# Tuning a minibinder against a bacterial acylphosphatase

The target was a bacterial acylphosphatase: MTRALVFVRGRVQGVGFRWWTRARALELGLVGHARNMADGRVEVLAQGSPEAVQALVDLLREDPSTRSRPGRVDSVVVQHHAPREGLDGFLER

The starting design was an 88-residue minibinder: SYLDLNSEILKEKLGGAVDDDGEILLYDEDDDRSYIFDGKNLFDEDGNRVPFSESDVVKLFREVLENNYGLYDLSDEEIYEILMALLQ

In silico complex, binder last:
Amino acid sequence: MTRALVFVRGRVQGVGFRWWTRARALELGLVGHARNMADGRVEVLAQGSPEAVQALVDLLREDPSTRSRPGRVDSVVVQHHAPREGLDGFLER
Amino acid sequence: SYLDLNSEILKEKLGGAVDDDGEILLYDEDDDRSYIFDGKNLFDEDGNRVPFSESDVVKLFREVLENNYGLYDLSDEEIYEILMALLQ
Repeated sequence: MTRALVFVRGRVQGVGFRWWTRARALELGLVGHARNMADGRVEVLAQGSPEAVQALVDLLREDPSTRSRPGRVDSVVVQHHAPREGLDGFLER
Repeated sequence: SYLDLNSEILKEKLGGAVDDDGEILLYDEDDDRSYIFDGKNLFDEDGNRVPFSESDVVKLFREVLENNYGLYDLSDEEIYEILMALLQ
């Protein structure tokens, strides 16, 4: 079990990016959220198996996207954090 | 202090903790929210400046150091010195 906070810069708000991210996370069995930040970044919190979390990070980083990722990703920053109990689902926030 | 004399080495090893804007991203697991610290001000995810103490930011940065850099057993003072050195 691992937990990652992923901060994505680019043209990622208002283009369907959070919806797309949730769809990919659900396919991978991840819990967490994708949240807009006031500075234009999207915060992606993902918890699950190390392999599933890394797969999501890889989808967010790849350029060009192989999965029709909307918008444009300019940079991705990943921070690891301790896993947390009681999370359910993956939300757009 | 020893940490001040080694600030360039700290930036080489820990510079990944500083984002492209020269700020540090912090996460508070108790409220499930991220914050941005620029060395003087703390901002929430909505861009609001929020009140904080040194102990608040030290607590959150300790987690970053432990979980991403394997730095354990640091004092609050050492953590705050690292934080301020990275943000200079």

The site lay across the target's β-strands and adjoining loops. It offered hydrophobic side chains (L5, F7, M37, V77), a polar stretch (Q79, H80, H81) and several arginines, including R3, R9, R35 and R41. The binder met it with two strands, nearby loops and its second helix.

All structures and changes in binding described here were computed, not measured. Mutations always refer to the binder, and each variant was built on the running best and compared with it.

## 1. E29Y/S34H

Loop residue E29 grazed target R84, while S34, on the second strand, sat against target F7 and hydrogen-bonded to E43. The variant ranked worse and was dropped.

Y29 reached target A82, P83 and R84, and H34 kept serine's partners while adding target M37. However, binder L25, Y27 and D32 each lost a contact, suggesting that the larger rings disturbed the surrounding fit.

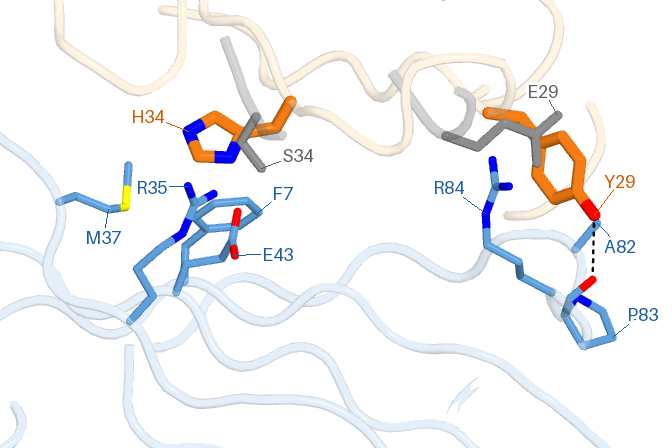
S34H and E29Y near target F7, M37, E43 and R84, with old side chains gray, new ones orange and target residues blue. Throughout, dashed lines are the polar contacts of just the one model drawn; some don't hold up in repeat predictions, and the text doesn't count them.

## 2. Y27L/S34L

Y27, on the first strand, hydrogen-bonded to target R3 and rested on L5, L45 and H81; S34 met target F7 and E43. The two leucines were predicted to impair binding and were discarded.

L27 still touched target L5 and H81, and L34 touched target F7 and M37, but both hydrogen bonds vanished. Purely hydrophobic side chains may suit this partly polar surface poorly.

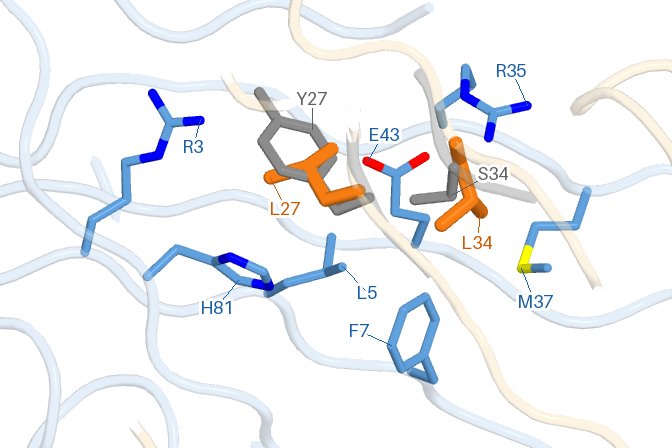
Y27L and S34L with target R3, L5, F7, M37, E43 and H81.

## 3. G16S/D20E

Both positions lay in a loop, where G16 had no lasting target contact and D20 only brushed target R9 and S75. Computed binding went up, making this the running best.

E20 formed a salt bridge with target R9 and a hydrogen bond with S75, while S16 stayed unengaged. Glutamate's extra methylene plausibly supplied the reach, although neither mutation was tested alone.

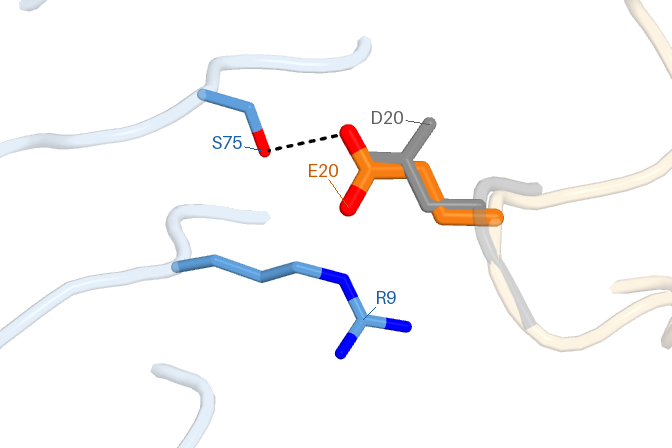
D20E beside target R9 and S75.

## 4. S34T/V64Y

S34 contacted target F7 and E43, and V64, on the second helix, skimmed target Q79 and H81. This pair was expected to reduce affinity and was not kept.

T34 preserved serine's interactions, and Y64 leaned on target Q79. The contacts did not explain the decline, though added bulk at either position might.

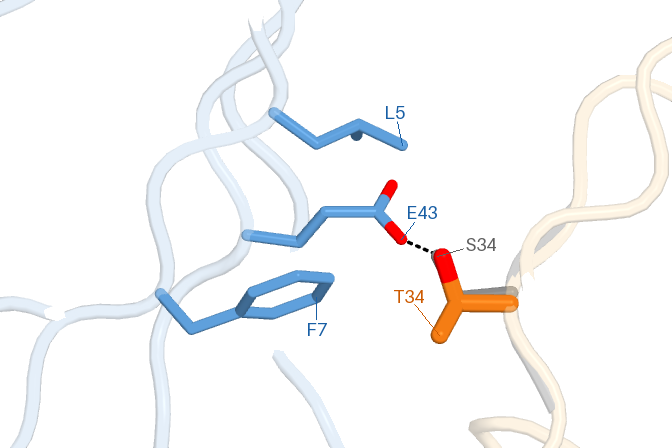
S34T among target L5, F7 and E43.

## 5. Y27V/D46F

Y27 engaged target R3, L5, L45 and H81, whereas loop residue D46 hardly reached target A38. The variant was far inferior by the score and was set aside.

V27 retained only target L5 and H81, and F46 found no new partner. Binder S34 also lost target F7, and D32 lost target R93. Valine probably could not replace tyrosine's ring and hydroxyl, but removing an acid near this arginine-rich surface may also have mattered.

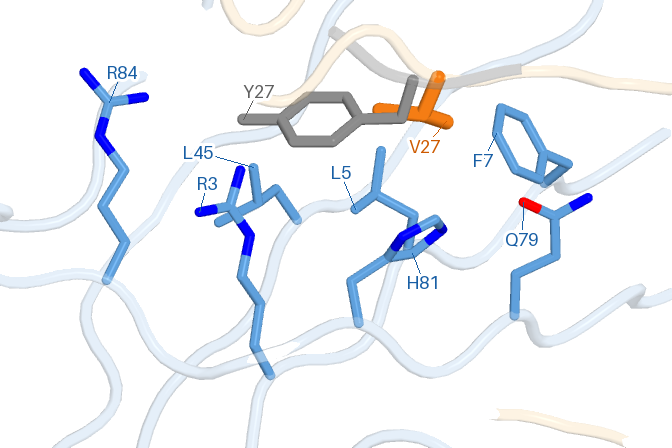
Y27V with target R3, L5, L45 and H81.

## 6. Y27V/N68Y

Y27 spanned the target patch around L5. N68, on the second helix, nestled against target Q79 and H80 and hydrogen-bonded to the H80 backbone. Computed binding fell sharply, so the running best stood.

The binder could no longer be placed reliably, leaving no contacts to interpret. Disrupting two hydrogen-bonding anchors together was a plausible cause.

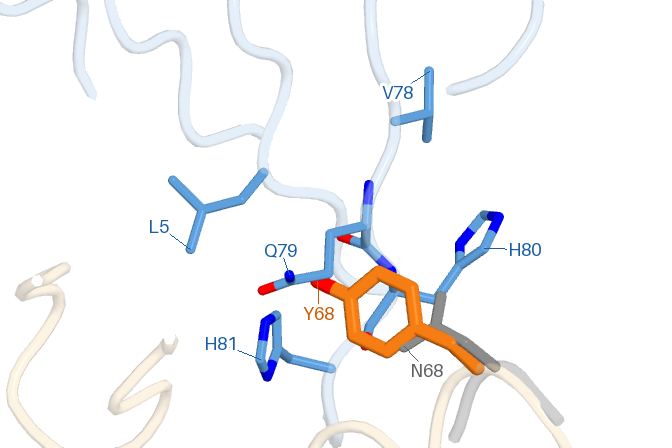
N68Y overlaid on the earlier design's pose, near target Q79, H80 and H81.

## 7. E20A/R33Y

E20 held target R9 and S75, while R33, on the second strand, sat near the similarly charged target R35. The variant ranked far worse and was rejected.

Its position on the target was uncertain. Alanine could not have supplied glutamate's salt bridge or hydrogen bond, which may have outweighed any relief from repulsion, but the tyrosine could also have been responsible.

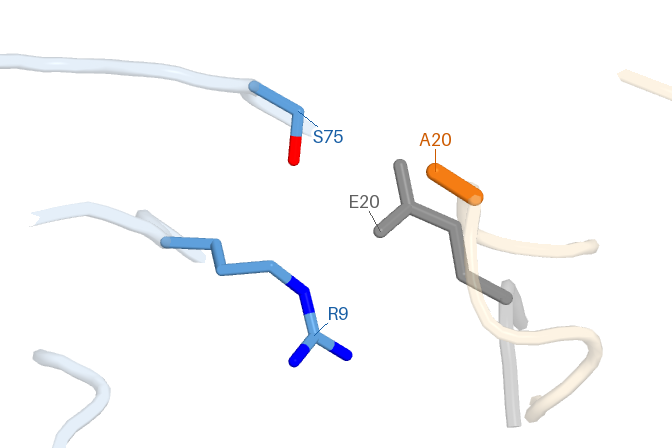
E20A with target R9 and S75.

## 8. D32W/E45K/N67T

D32, on the second strand, paired with target R3 and R93. Loop residue E45 formed a salt bridge with target R35 but lay near the acidic target E43. Helical N67 touched target H81. Together, the mutations were predicted to impair binding greatly, and none was kept.

W32 reached target L87 and T67 added target H80, but those salt bridges disappeared, as did Y27's hydrogen bond to target R3. K45 lay against target R35, so the shift toward positive charge was a likely liability.

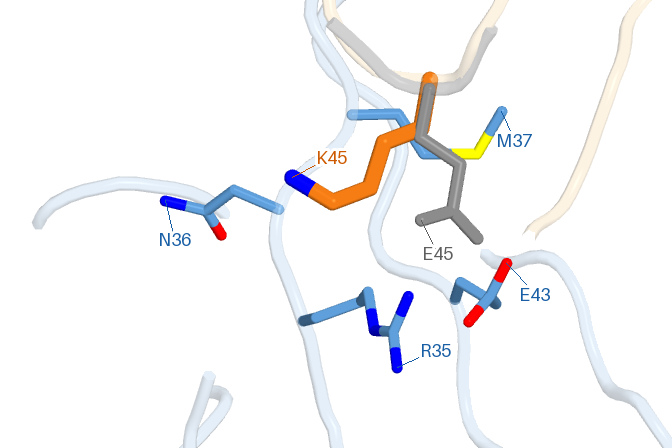
E45K near target R35, M37 and E43.

## 9. I36Q/V64S

I36, on the second strand, rested on target M37, and V64 lightly touched target Q79 and H81. A large drop in computed binding ruled this variant out.

No dependable binding arrangement emerged. Both mutations made hydrophobic positions polar, which may have weakened the interface, the binder's own packing or both.

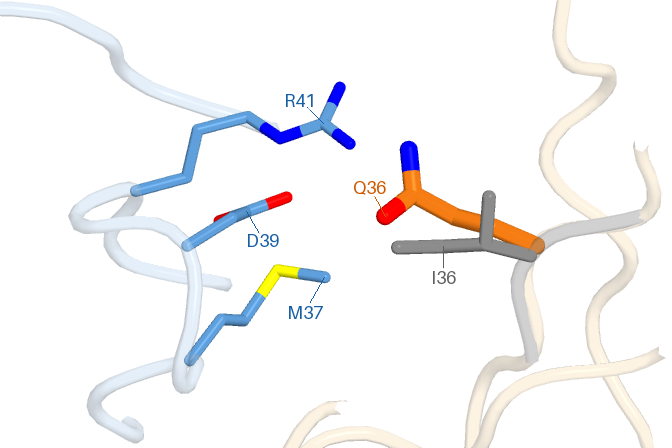
I36Q overlaid on the earlier design's pose, near target M37, D39 and R41.

## 10. G15P/D32E

Loop residue G15 had no regular target partner. D32 bridged to target R3 and R93 and made a backbone hydrogen bond with R35. The pair was expected to enhance affinity and joined the running best.

Surprisingly, E32 held none of those contacts, and P15 only grazed target V77. Neighboring S16, however, gained hydrogen bonds with target V78 and Q79. Proline restricts the backbone and may have settled this loop against the target strand, though its effect was not isolated.

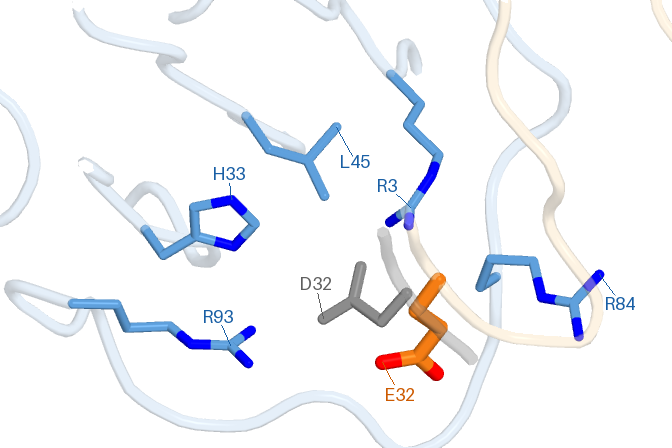
D32E with target R3, R84 and R93.

## 11. S53T/V64I

Loop residue S53 lay off the interface, while V64 by now rested on target Q79. Computed binding was essentially unchanged, and the running best stayed.

T53 remained unengaged and I64 kept the same partner, as might be expected of conservative substitutions.

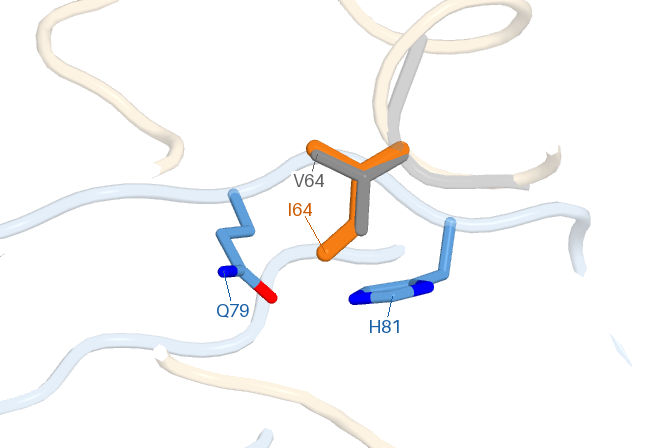
V64I beside target Q79 and H81.

## 12. F43V/L60M/E81K

F43 on the third strand, L60 on the second helix and E81 on the third helix all lacked persistent target contacts. The variant was superior by the score, and all three mutations were carried forward.

None of the new residues engaged the target, and S16 lost its packing against target Q79. The contacts offered no explanation; an adjustment within the binder's fold was one possibility.

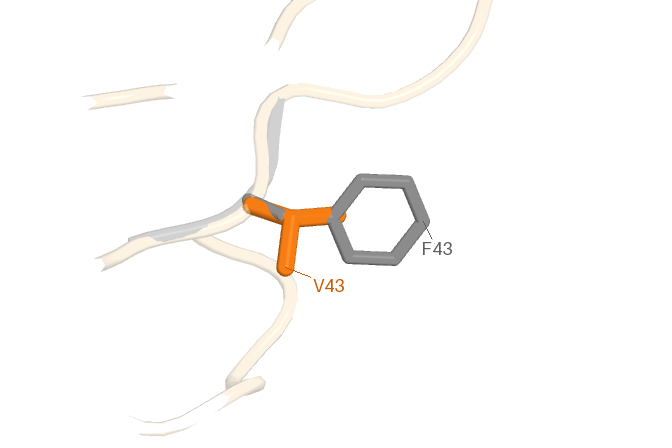
F43V, with no target residue near enough to draw.

## 13. D30F/V64S

Loop residue D30 brushed target R84, and V64 leaned on target Q79. This variant ranked far worse and was abandoned.

F30 gained nothing, and S64 let go of target Q79. Binder E29 lost salt bridges with target R3 and R84, although E32 picked up the latter. Serine may have been too small and polar, or phenylalanine may have unsettled the acidic loop.

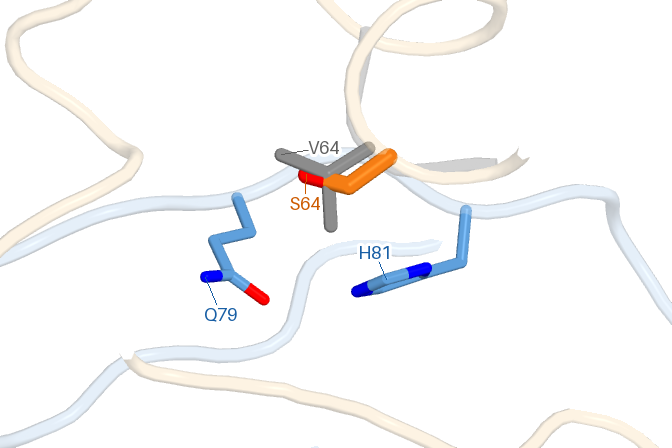
V64S with target Q79 and H81.

## 14. E45A/D56M/L87A

E45 paired with target R35, lay near target E43 and shared a backbone hydrogen bond with target A38. Helical D56 and L87 were off the interface. The combination was predicted to improve binding and became the running best.

A45 kept only the backbone bond, M56 and A87 stayed unengaged, and Y27 lost its hydrogen bond to target R3. A neutral residue may have suited the space between opposite target charges better than glutamate or lysine, but the other mutations could have contributed.

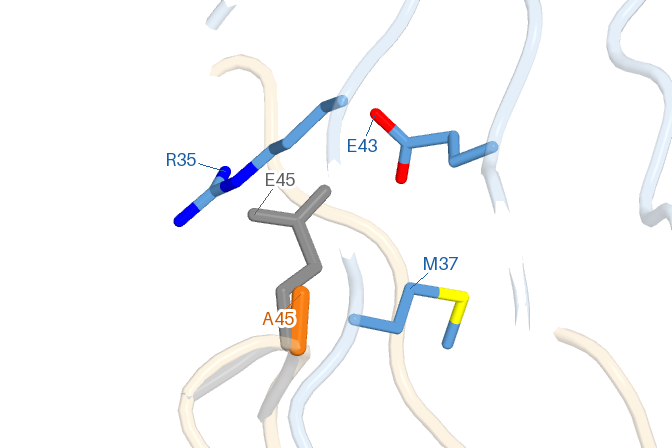
E45A near target R35, M37 and E43.

## 15. D4H/I9T/A85V

D4 in a loop, I9 on the first helix and A85 on the third made no sustained contact with the target. The variant ranked about the same and was not adopted.

The replacements also stayed clear of the target, which probably explained their lack of effect.

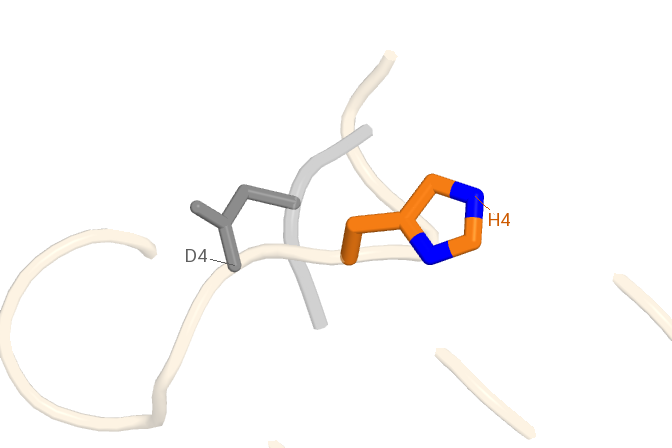
D4H, with no target residue within drawing range.

## 16. E63N/V64I/A85V

On the second helix, E63 skimmed target H81 and V64 touched target Q79; A85 had no target partner. Expected affinity held level, leaving the running best in place.

N63 lost its glancing contact, I64 kept target Q79 and V85 stayed unengaged. Y27 regained its bond to target R3, while E29 traded its salt bridges for hydrogen bonds with target H81 and A82. These changes may have canceled out.

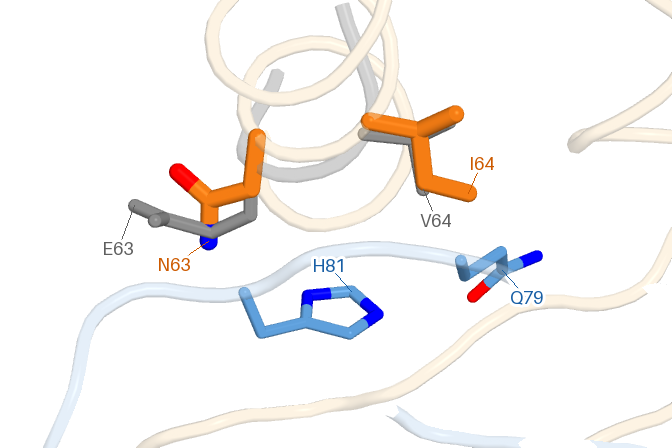
V64I and E63N beside target Q79 and H81.

## The final design and what the target wants

The overall best was variant 14, which carried G15P/G16S/D20E/D32E/F43V/E45A/D56M/L60M/E81K/L87A. It ranked far better than the start, with a confidently predicted interface.

Its sequence was: SYLDLNSEILKEKLPSAVDEDGEILLYDEDDERSYIFDGKNLVDADGNRVPFSESMVVKMFREVLENNYGLYDLSDEEIYKILMALAQ

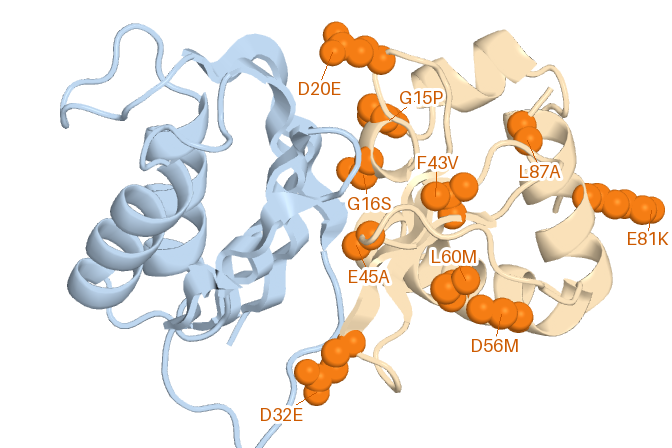
The final complex, with the target pale blue, the binder pale orange and side chains that differ from the start as orange spheres.

The predictions favored hydrophobic packing on the target's strands: binder L25 on target F7 and V77, Y27 on target L5 and nearby H81, and I36 on target M37. Binder position 64 accepted valine or isoleucine against target Q79. Small polar residues supplied hydrogen bonds, from S34 to target E43, S16 to target V78 and Q79, and N68 to the target H80 backbone.

They also favored acidic loop residues facing the arginines: binder D19, E20 and D21 at target R9, E29 at target R3 and R84, and D46 at target R35. Yet the salt bridges from binder positions 32 and 45 were dispensable, and proline at 15 and alanine at 45 accompanied predicted gains.

The predictions disfavored variants that enlarged binder S34, shrank Y27, replaced N68 with tyrosine, removed the acid at 20, put lysine at 45, or introduced glutamine at 36 or serine at 64. Each of those changes came with other mutations, so they are best treated as cautions.